Mutations in a nanobody designed against PqqA binding protein

Target, PqqA binding protein from Pseudomonadota: MNSINDCQGELIPSIARHFRFQWEEAQQAYVLLYPEGMVKLNGSAGEILSCCNGSSTVDEIIDTLEKRYPEAGGLSGDIKEFLGVAHGKQWLQFD

Starting nanobody, numbered sequentially along the chain rather than by an antibody scheme: QVQLQESGGGLVQAGGSLRLSCAASGTYFRMSDMGWYRQAPGKQREWVAGIDFQGSTEYADFVKGRFTISRDNAKNTVFLQMNSLKPEDTAVYYCNRDRNDTYWRPIPWGKGTQVTVSS

Here is the predicted structure of the unmutated complex.
Amino acid sequence: MNSINDCQGELIPSIARHFRFQWEEAQQAYVLLYPEGMVKLNGSAGEILSCCNGSSTVDEIIDTLEKRYPEAGGLSGDIKEFLGVAHGKQWLQFD
Amino acid sequence: QVQLQESGGGLVQAGGSLRLSCAASGTYFRMSDMGWYRQAPGKQREWVAGIDFQGSTEYADFVKGRFTISRDNAKNTVFLQMNSLKPEDTAVYYCNRDRNDTYWRPIPWGKGTQVTVSS
């Protein structure tokens, strides 16, 4: 996936194997750990990545987050933009 | 494409109040952390306040207690309620992604809205 517009709803994202996604109590934030360091994630990045479990499609992730944040509504573009950026950073793999 | 339009600035006397608005056009606002910034002539743009996508807020030390940031996701709008204004608050105010939101595509800065506080 080389651009945000390529993030199709049927793809299944998962955390790329050289990252570990976890909650970091000292940071009070989700993080991505890798051999040479750590990425501290903001709240929305953490929420989206917590749904990237290797089983849910992008469409299912959108549905989940829209239900979780019903006031937000219309999250499809936001989530697909994030997933494209995360894929470009090699945080995610897609099946 | 997301575009930002700031409004609500003006001339007020010290001790007065203003409410700034930032309208975002586009579909990506609701999952963004948003912030207000200001830039006085000859100075660097500085962070003023931030609000995350869930509504949690954070403020710079120089404005805490006087300003309140808020958001209305249905209208894609961020607000800055400014009370007890001081002459040193005189600046052009801008909205953008919060300083901690570094993962998303950059949003071009808007024109800003001028706030002028007279003594």

All structures and effects described here are computational predictions, assessed at the binding interface rather than measured.

1. Tyr103Gln, in CDR3, is predicted to be harmless. The tyrosine hydrogen-bonds to the backbone of target Lys40 and lies against Leu41, Asn42, Ala45 and Trp91. Glutamine keeps the Lys40 bond and adds one to the Asn42 backbone, while the Ala45 contact and a few elsewhere disappear. These changes appear to balance, and the starting sequence remains the working design.

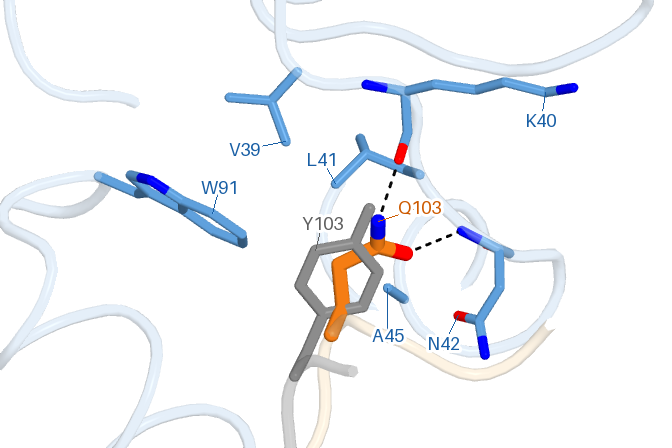
Tyr103Gln beside target Lys40, Leu41, Asn42 and Trp91, with the old side chain gray, the new one orange and target residues blue. Only one of the repeated predictions is pictured each time, with dashes for its possible hydrogen bonds; only those that persist from model to model count as bonds in the text.

2. Arg30Tyr + Asp33Thr + Asp101Pro is predicted to be very harmful. Before mutation, CDR1 residues Arg30 and Asp33 hydrogen-bond to target Ala72 and Asn42, respectively, and Asp101 in CDR3 grazes Asn42. The mutant cannot be placed reliably on the target. Lost polar contacts or a proline-constrained loop could be responsible, but the causes cannot be separated.

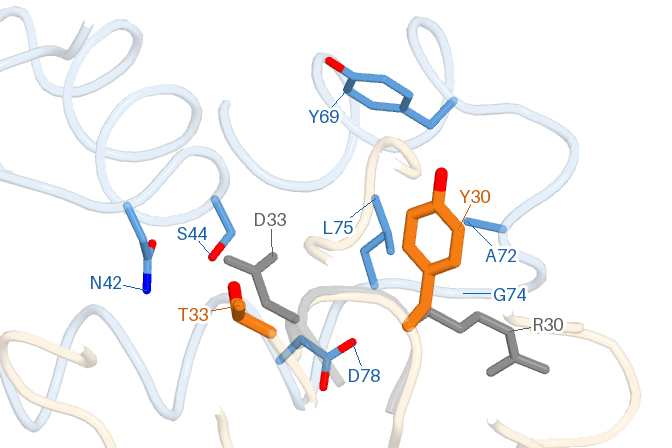
Arg30Tyr and Asp33Thr with target Asn42, Ala72 and Asp78.

3. Met31Phe, in CDR1, is predicted to be harmless, with no net gain. Methionine sits among target Ser44, Ile48, Leu75 and Asp78. The ring reaches further into this largely hydrophobic pocket, to Leu65 and Tyr69, but loses Asp78, and the salt bridge from binder Arg97 to target Glu81 also goes. The working design keeps methionine.

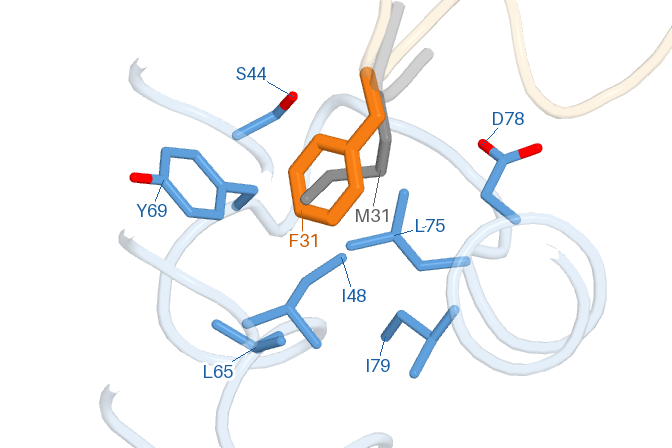
Met31Phe among target Ile48, Leu65, Tyr69 and Leu75.

4. For Trp104Phe, in CDR3, the predicted effect is neutral. Tryptophan rests on Asp78, Glu81 and Phe82 of a target helix, and phenylalanine retains all but Asp78. A smaller aromatic ring seems sufficient in this setting, though it is not adopted.

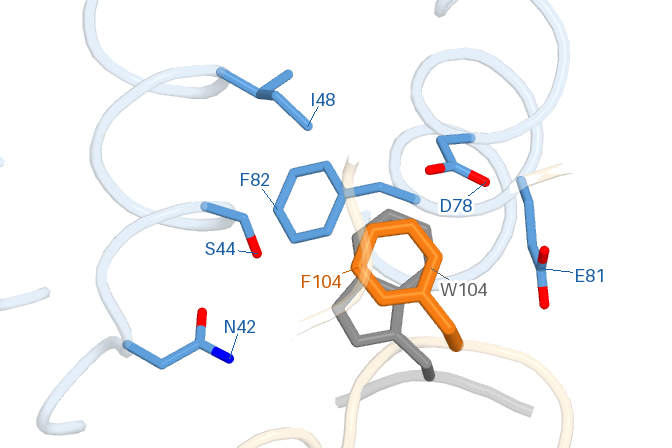
Trp104Phe with target Asp78, Glu81 and Phe82.

5. Tyr103Lys is predicted to be harmful. The tyrosine's contacts from target Lys40 to Trp91 give way to an uncertain binding mode. Unlike neutral glutamine, lysine may place a charge unfavorably beside target Leu41 and Trp91.

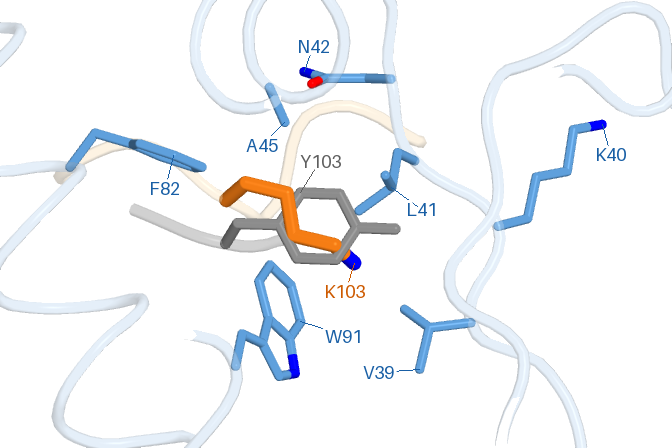
Tyr103Lys near target Lys40, Leu41 and Trp91.

6. Tyr28Phe, in CDR1, is predicted to be harmless, although the nanobody shifts on the target. Tyrosine lies along target Gly77, Asp78 and Glu81, whereas phenylalanine enters the pocket lined by Ile48, Leu65, Tyr69, Leu75 and Ile79, and binder Met31 loses its contact with Ile48. Removing the hydroxyl plausibly makes the ring easier to bury. The rearrangement brings no advantage and is not kept.

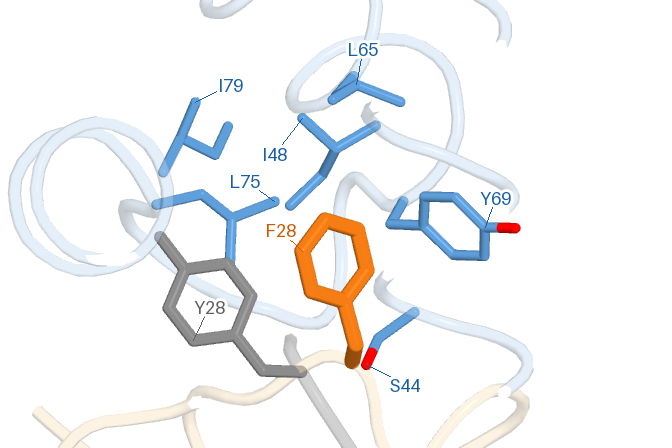
Tyr28Phe with target Ile48, Leu65, Tyr69 and Leu75, the old binder superposed on the new pose.

7. A harmful effect is predicted for Met31His. Methionine's contacts with target Ile48 and Leu75 are replaced by no dependable arrangement. Since phenylalanine fits here, the imidazole's polarity is a likelier problem than its size.

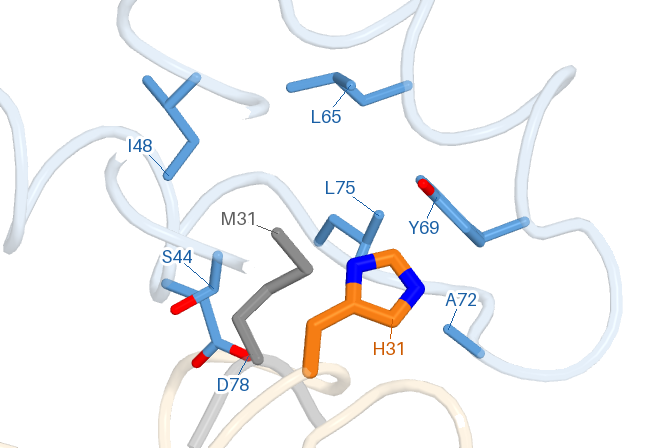
Met31His, superposed on the earlier pose, near target Ser44, Ile48 and Leu75.

8. Arg30Asn is predicted to be very helpful. Asparagine preserves the arginine's contacts with target Ala72 and Asp78 and adds a hydrogen bond to the backbone of Gly74. Binder Phe29 gains a backbone hydrogen bond to target Asp78, and binder framework residue Asn73 bonds to the target Ala72 backbone. A short amide probably suits the exposed backbone of this glycine-rich turn, letting CDR1 settle against it. This mutant becomes the working design.

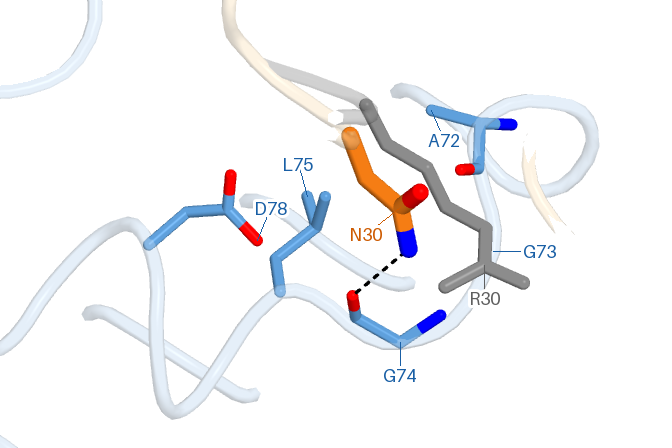
Arg30Asn beside target Ala72, Gly73, Gly74 and Asp78.

9. Asp101Leu is predicted to be harmless. The aspartate, which now hydrogen-bonds to target Asn42, is exchanged for a leucine that simply leans on it. Binder Trp104 picks up a bond to Asn42, perhaps compensating. The working design retains aspartate.

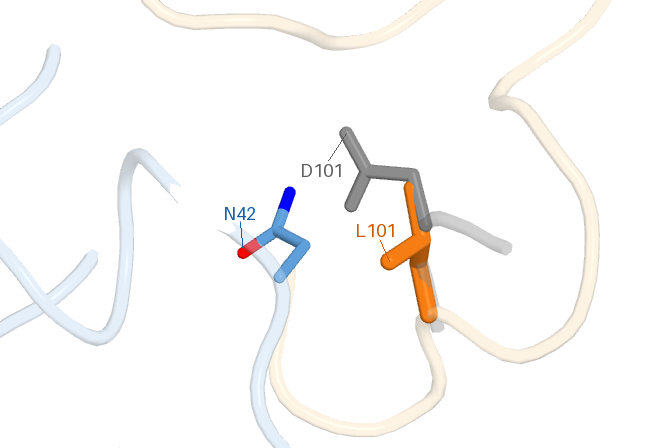
Asp101Leu next to target Asn42.

10. The prediction for Tyr103Ile is that it is helpful. Isoleucine gives up the hydrogen bond to target Lys40 and the contact with Asn42, but keeps Leu41 and Trp91 and reaches Ala45 and Phe82. Binder Trp104 gains a hydrogen bond to target Ser44, and binder Arg105 meets target Val85. The compact side chain may fit this nonpolar patch while allowing its neighbors closer. Ile103 enters the working design.

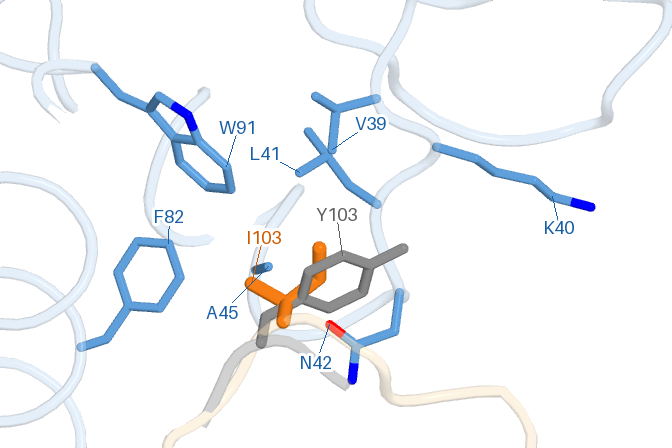
Tyr103Ile among target Leu41, Ala45, Phe82 and Trp91.

11. Phe29Leu + Met31Phe + Ile103Asn is predicted to be helpful. Residue 29, in CDR1, only brushes target Asp78 before and after. Phe31 keeps the methionine's contacts, this time including Asp78, and extends to target Leu65, Tyr69 and Ile79. Asn103 trades target Phe82 and Trp91 for hydrogen bonds to the Lys40 and Asn42 backbone, and binder Thr27 gains a bond to target Glu81. Fuller pocket occupancy and backbone pairing may both contribute, but Met31Phe alone was neutral earlier and no single mutation can be credited. All three are carried forward.

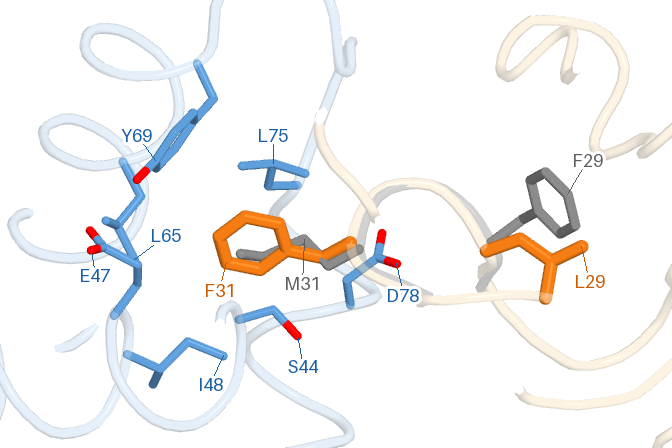
Met31Phe and Phe29Leu with target Ile48, Leu65, Tyr69, Leu75 and Asp78.

12. Tyr28Asp + Leu29Phe + Asn30Lys is predicted to be strongly harmful. Asp28 loses the ring's seat on target Gly77 and Asp78, and Phe29 makes no lasting contact. Lys30 still touches target Ala72 but lacks the asparagine's hydrogen bonds, and binder Asn73 lets go of Ala72 too. CDR1 appears to loosen, possibly aided by repulsion between binder Asp28 and target Asp78, though the individual effects are unresolved.

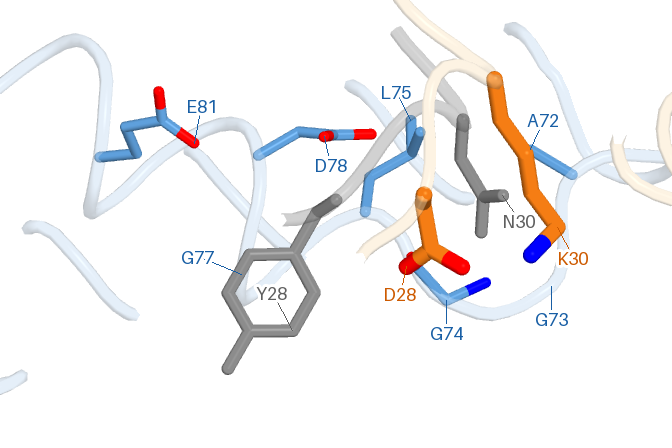
Asn30Lys and Tyr28Asp near target Ala72, Gly74, Gly77 and Asp78.

13. Arg105Thr, in CDR3, is predicted to be very harmful. Arginine forms a salt bridge with target Glu81 and lies against Val85. Threonine still hydrogen-bonds to Glu81 but has neither the charge nor the reach to Val85. Binder Arg97 pairs with Glu81 instead, apparently without making up the loss.

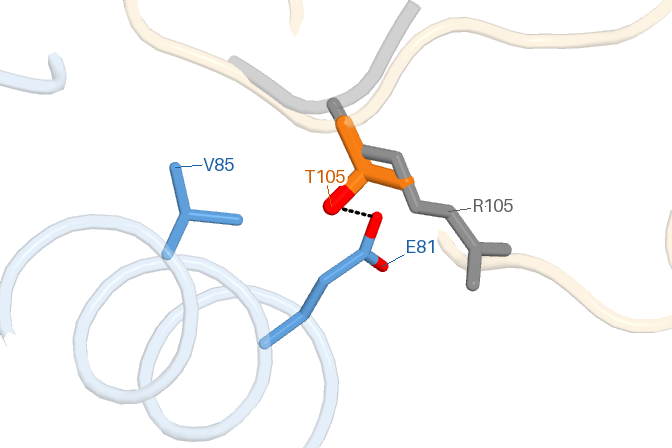
Arg105Thr with target Glu81 and Val85.

14. A large harmful effect is predicted for Tyr28Asn. Asparagine leaves the tyrosine's place on target Gly77 and Asp78 and bonds to the Ala72 backbone. Binder Asn30 loses its bonds to target Gly74 and Asp78, and binder Thr27 its bond to Glu81. The ring may therefore help position the surrounding loop.

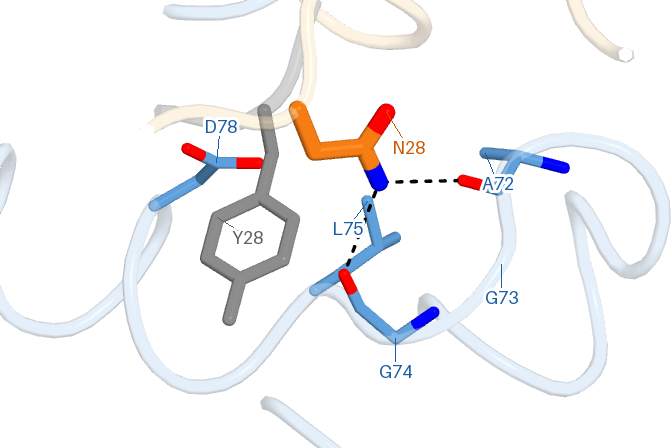
Tyr28Asn near target Ala72, Gly74 and Asp78, the old binder superposed on the new pose.

15. Phe53Glu, in CDR2, is predicted to be severely harmful. Phenylalanine covers target Gly43, Ser44 and Tyr69, and with glutamate no credible complex is obtained. A carboxylate is probably a poor substitute for a flat ring on this surface, particularly with target Glu47 nearby.

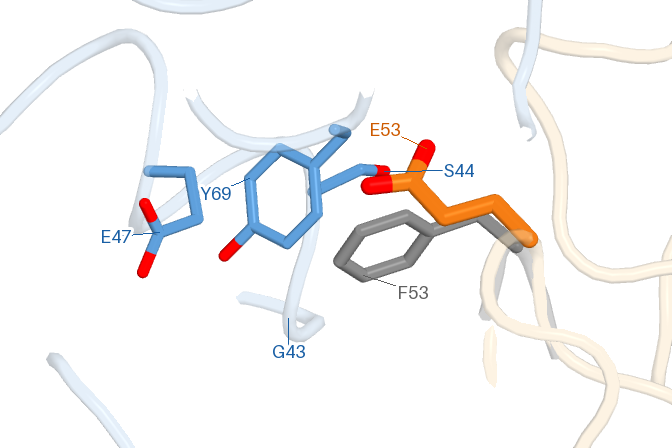
Phe53Glu, superposed on the earlier pose, near target Gly43, Ser44, Glu47 and Tyr69.

16. Phe31Asn is predicted to be very harmful. The ring fills the pocket formed by target Ile48, Leu65, Tyr69, Leu75 and Ile79, and without it the nanobody's position becomes uncertain. Together with the histidine mutant, this suggests that the pocket needs a sizable nonpolar occupant.

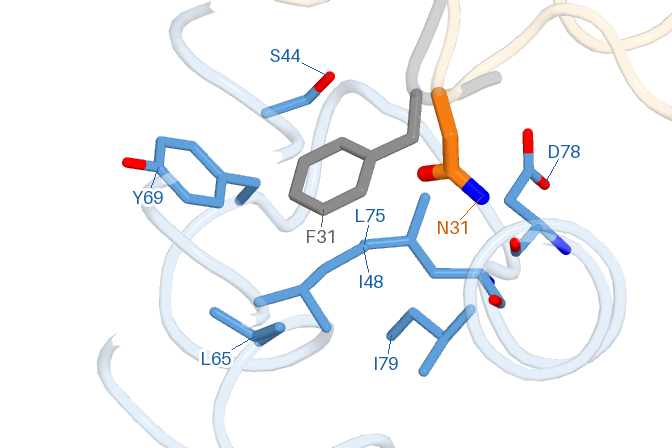
Phe31Asn, superposed on the earlier pose, among target Ile48, Leu65, Leu75 and Ile79.

17. Leu29Ala + Gln54Val + Asn103Ser is predicted to be highly harmful. It alters a marginal contact with target Asp78, the CDR2 glutamine resting on target Tyr69, and the amide bonded to the target Lys40 and Asn42 backbone. No trustworthy pose results. Serine may be too short to make those bonds, but the other mutations could equally matter.

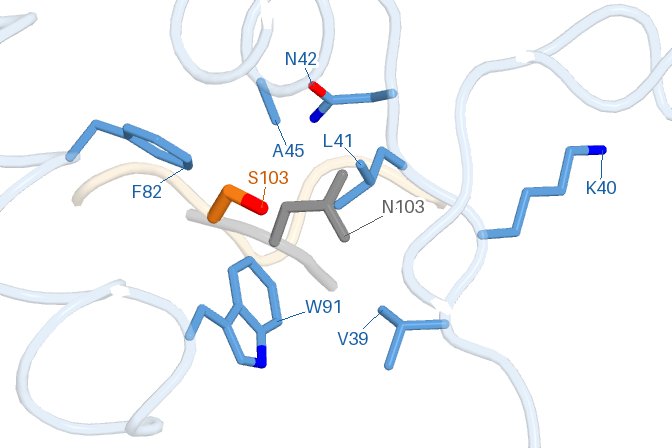
Asn103Ser near target Lys40, Leu41, Asn42 and Ala45.

18. For Asn103Leu, the predicted effect is very harmful. Leucine touches target Leu41 and Trp91 but forfeits Ala45 and the backbone hydrogen bonds, and binder Trp104 loses its bond to target Asn42. Isoleucine was helpful in an earlier background, so nonpolar character alone cannot be the explanation. Leucine's failure to reach target Ala45 and Phe82 suggests that shape matters, and the changed CDR1 may also play a part.

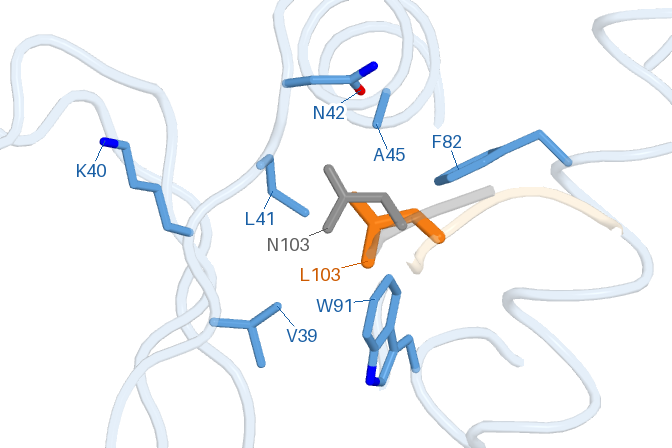
Asn103Leu among target Lys40, Leu41, Ala45, Phe82 and Trp91.

19. Tyr28Asp + Asn30Arg + Trp104Gly is predicted to be very harmful. It removes the ring on target Gly77, the amide bonded to target Ala72 and Gly74, and a tryptophan that now spans target Asn42, Ser44, Ile48, Asp78 and Phe82. The mutant has no well-defined placement. Earlier mutants make the CDR1 changes suspect, so the cost of glycine itself is unknown.

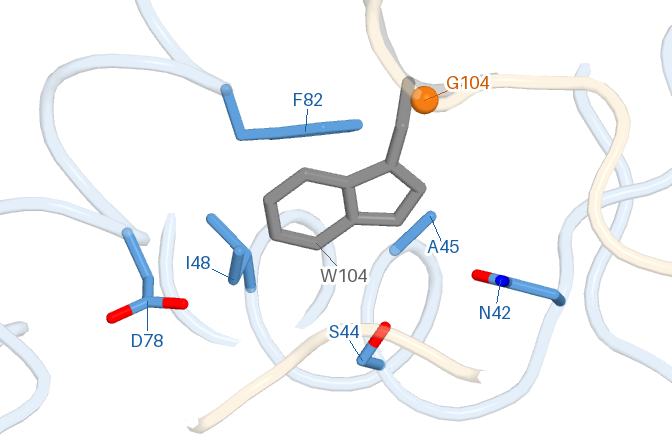
Trp104Gly, superposed on the earlier pose, near target Asn42, Ser44, Ile48, Asp78 and Phe82.

The best design is mutant 11, which differs from the start by Phe29Leu + Arg30Asn + Met31Phe + Tyr103Asn. It is predicted to be much better than the starting nanobody, and its interface is modelled with confidence.

Final sequence: QVQLQESGGGLVQAGGSLRLSCAASGTYLNFSDMGWYRQAPGKQREWVAGIDFQGSTEYADFVKGRFTISRDNAKNTVFLQMNSLKPEDTAVYYCNRDRNDTNWRPIPWGKGTQVTVSS

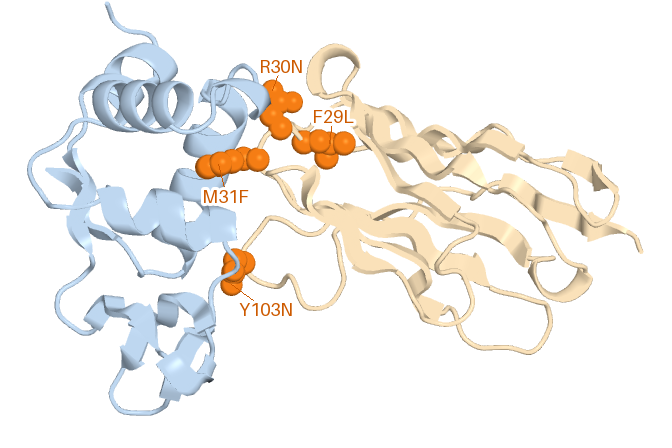
The final complex, with the target pale blue, the binder pale orange and side chains that differ from the start as orange spheres.

On this target, the predictions favor an interface carried mainly by CDR1 and CDR3. Binder position 31 needs a large hydrophobic side chain, phenylalanine or methionine, for the pocket around target Ile48 and Leu75. Position 30 favors asparagine, which bonds to the backbone of target Ala72 and Gly74. Aromatic rings suit position 28 against target Gly77 and Asp78, position 104 beside Phe82, and CDR2 position 53 over Gly43, Ser44 and Tyr69. Position 105 favors arginine, paired with target Glu81. Position 103 depends on context, accepting either an amide that bonds to the target Lys40 and Asn42 backbone or an isoleucine that reaches Ala45 and Phe82. Position 101 appears more permissive, tolerating leucine.

The predictions argue against polar residues at binder position 31, a small polar replacement for the ring at 28, an acid at 53, threonine at 105, and lysine or leucine at 103. They also give little reason to pursue the bond from binder Asp33 to target Asn42 or the salt bridge from binder Arg97 to target Glu81, since both are absent from the best design and reappear in much poorer mutants.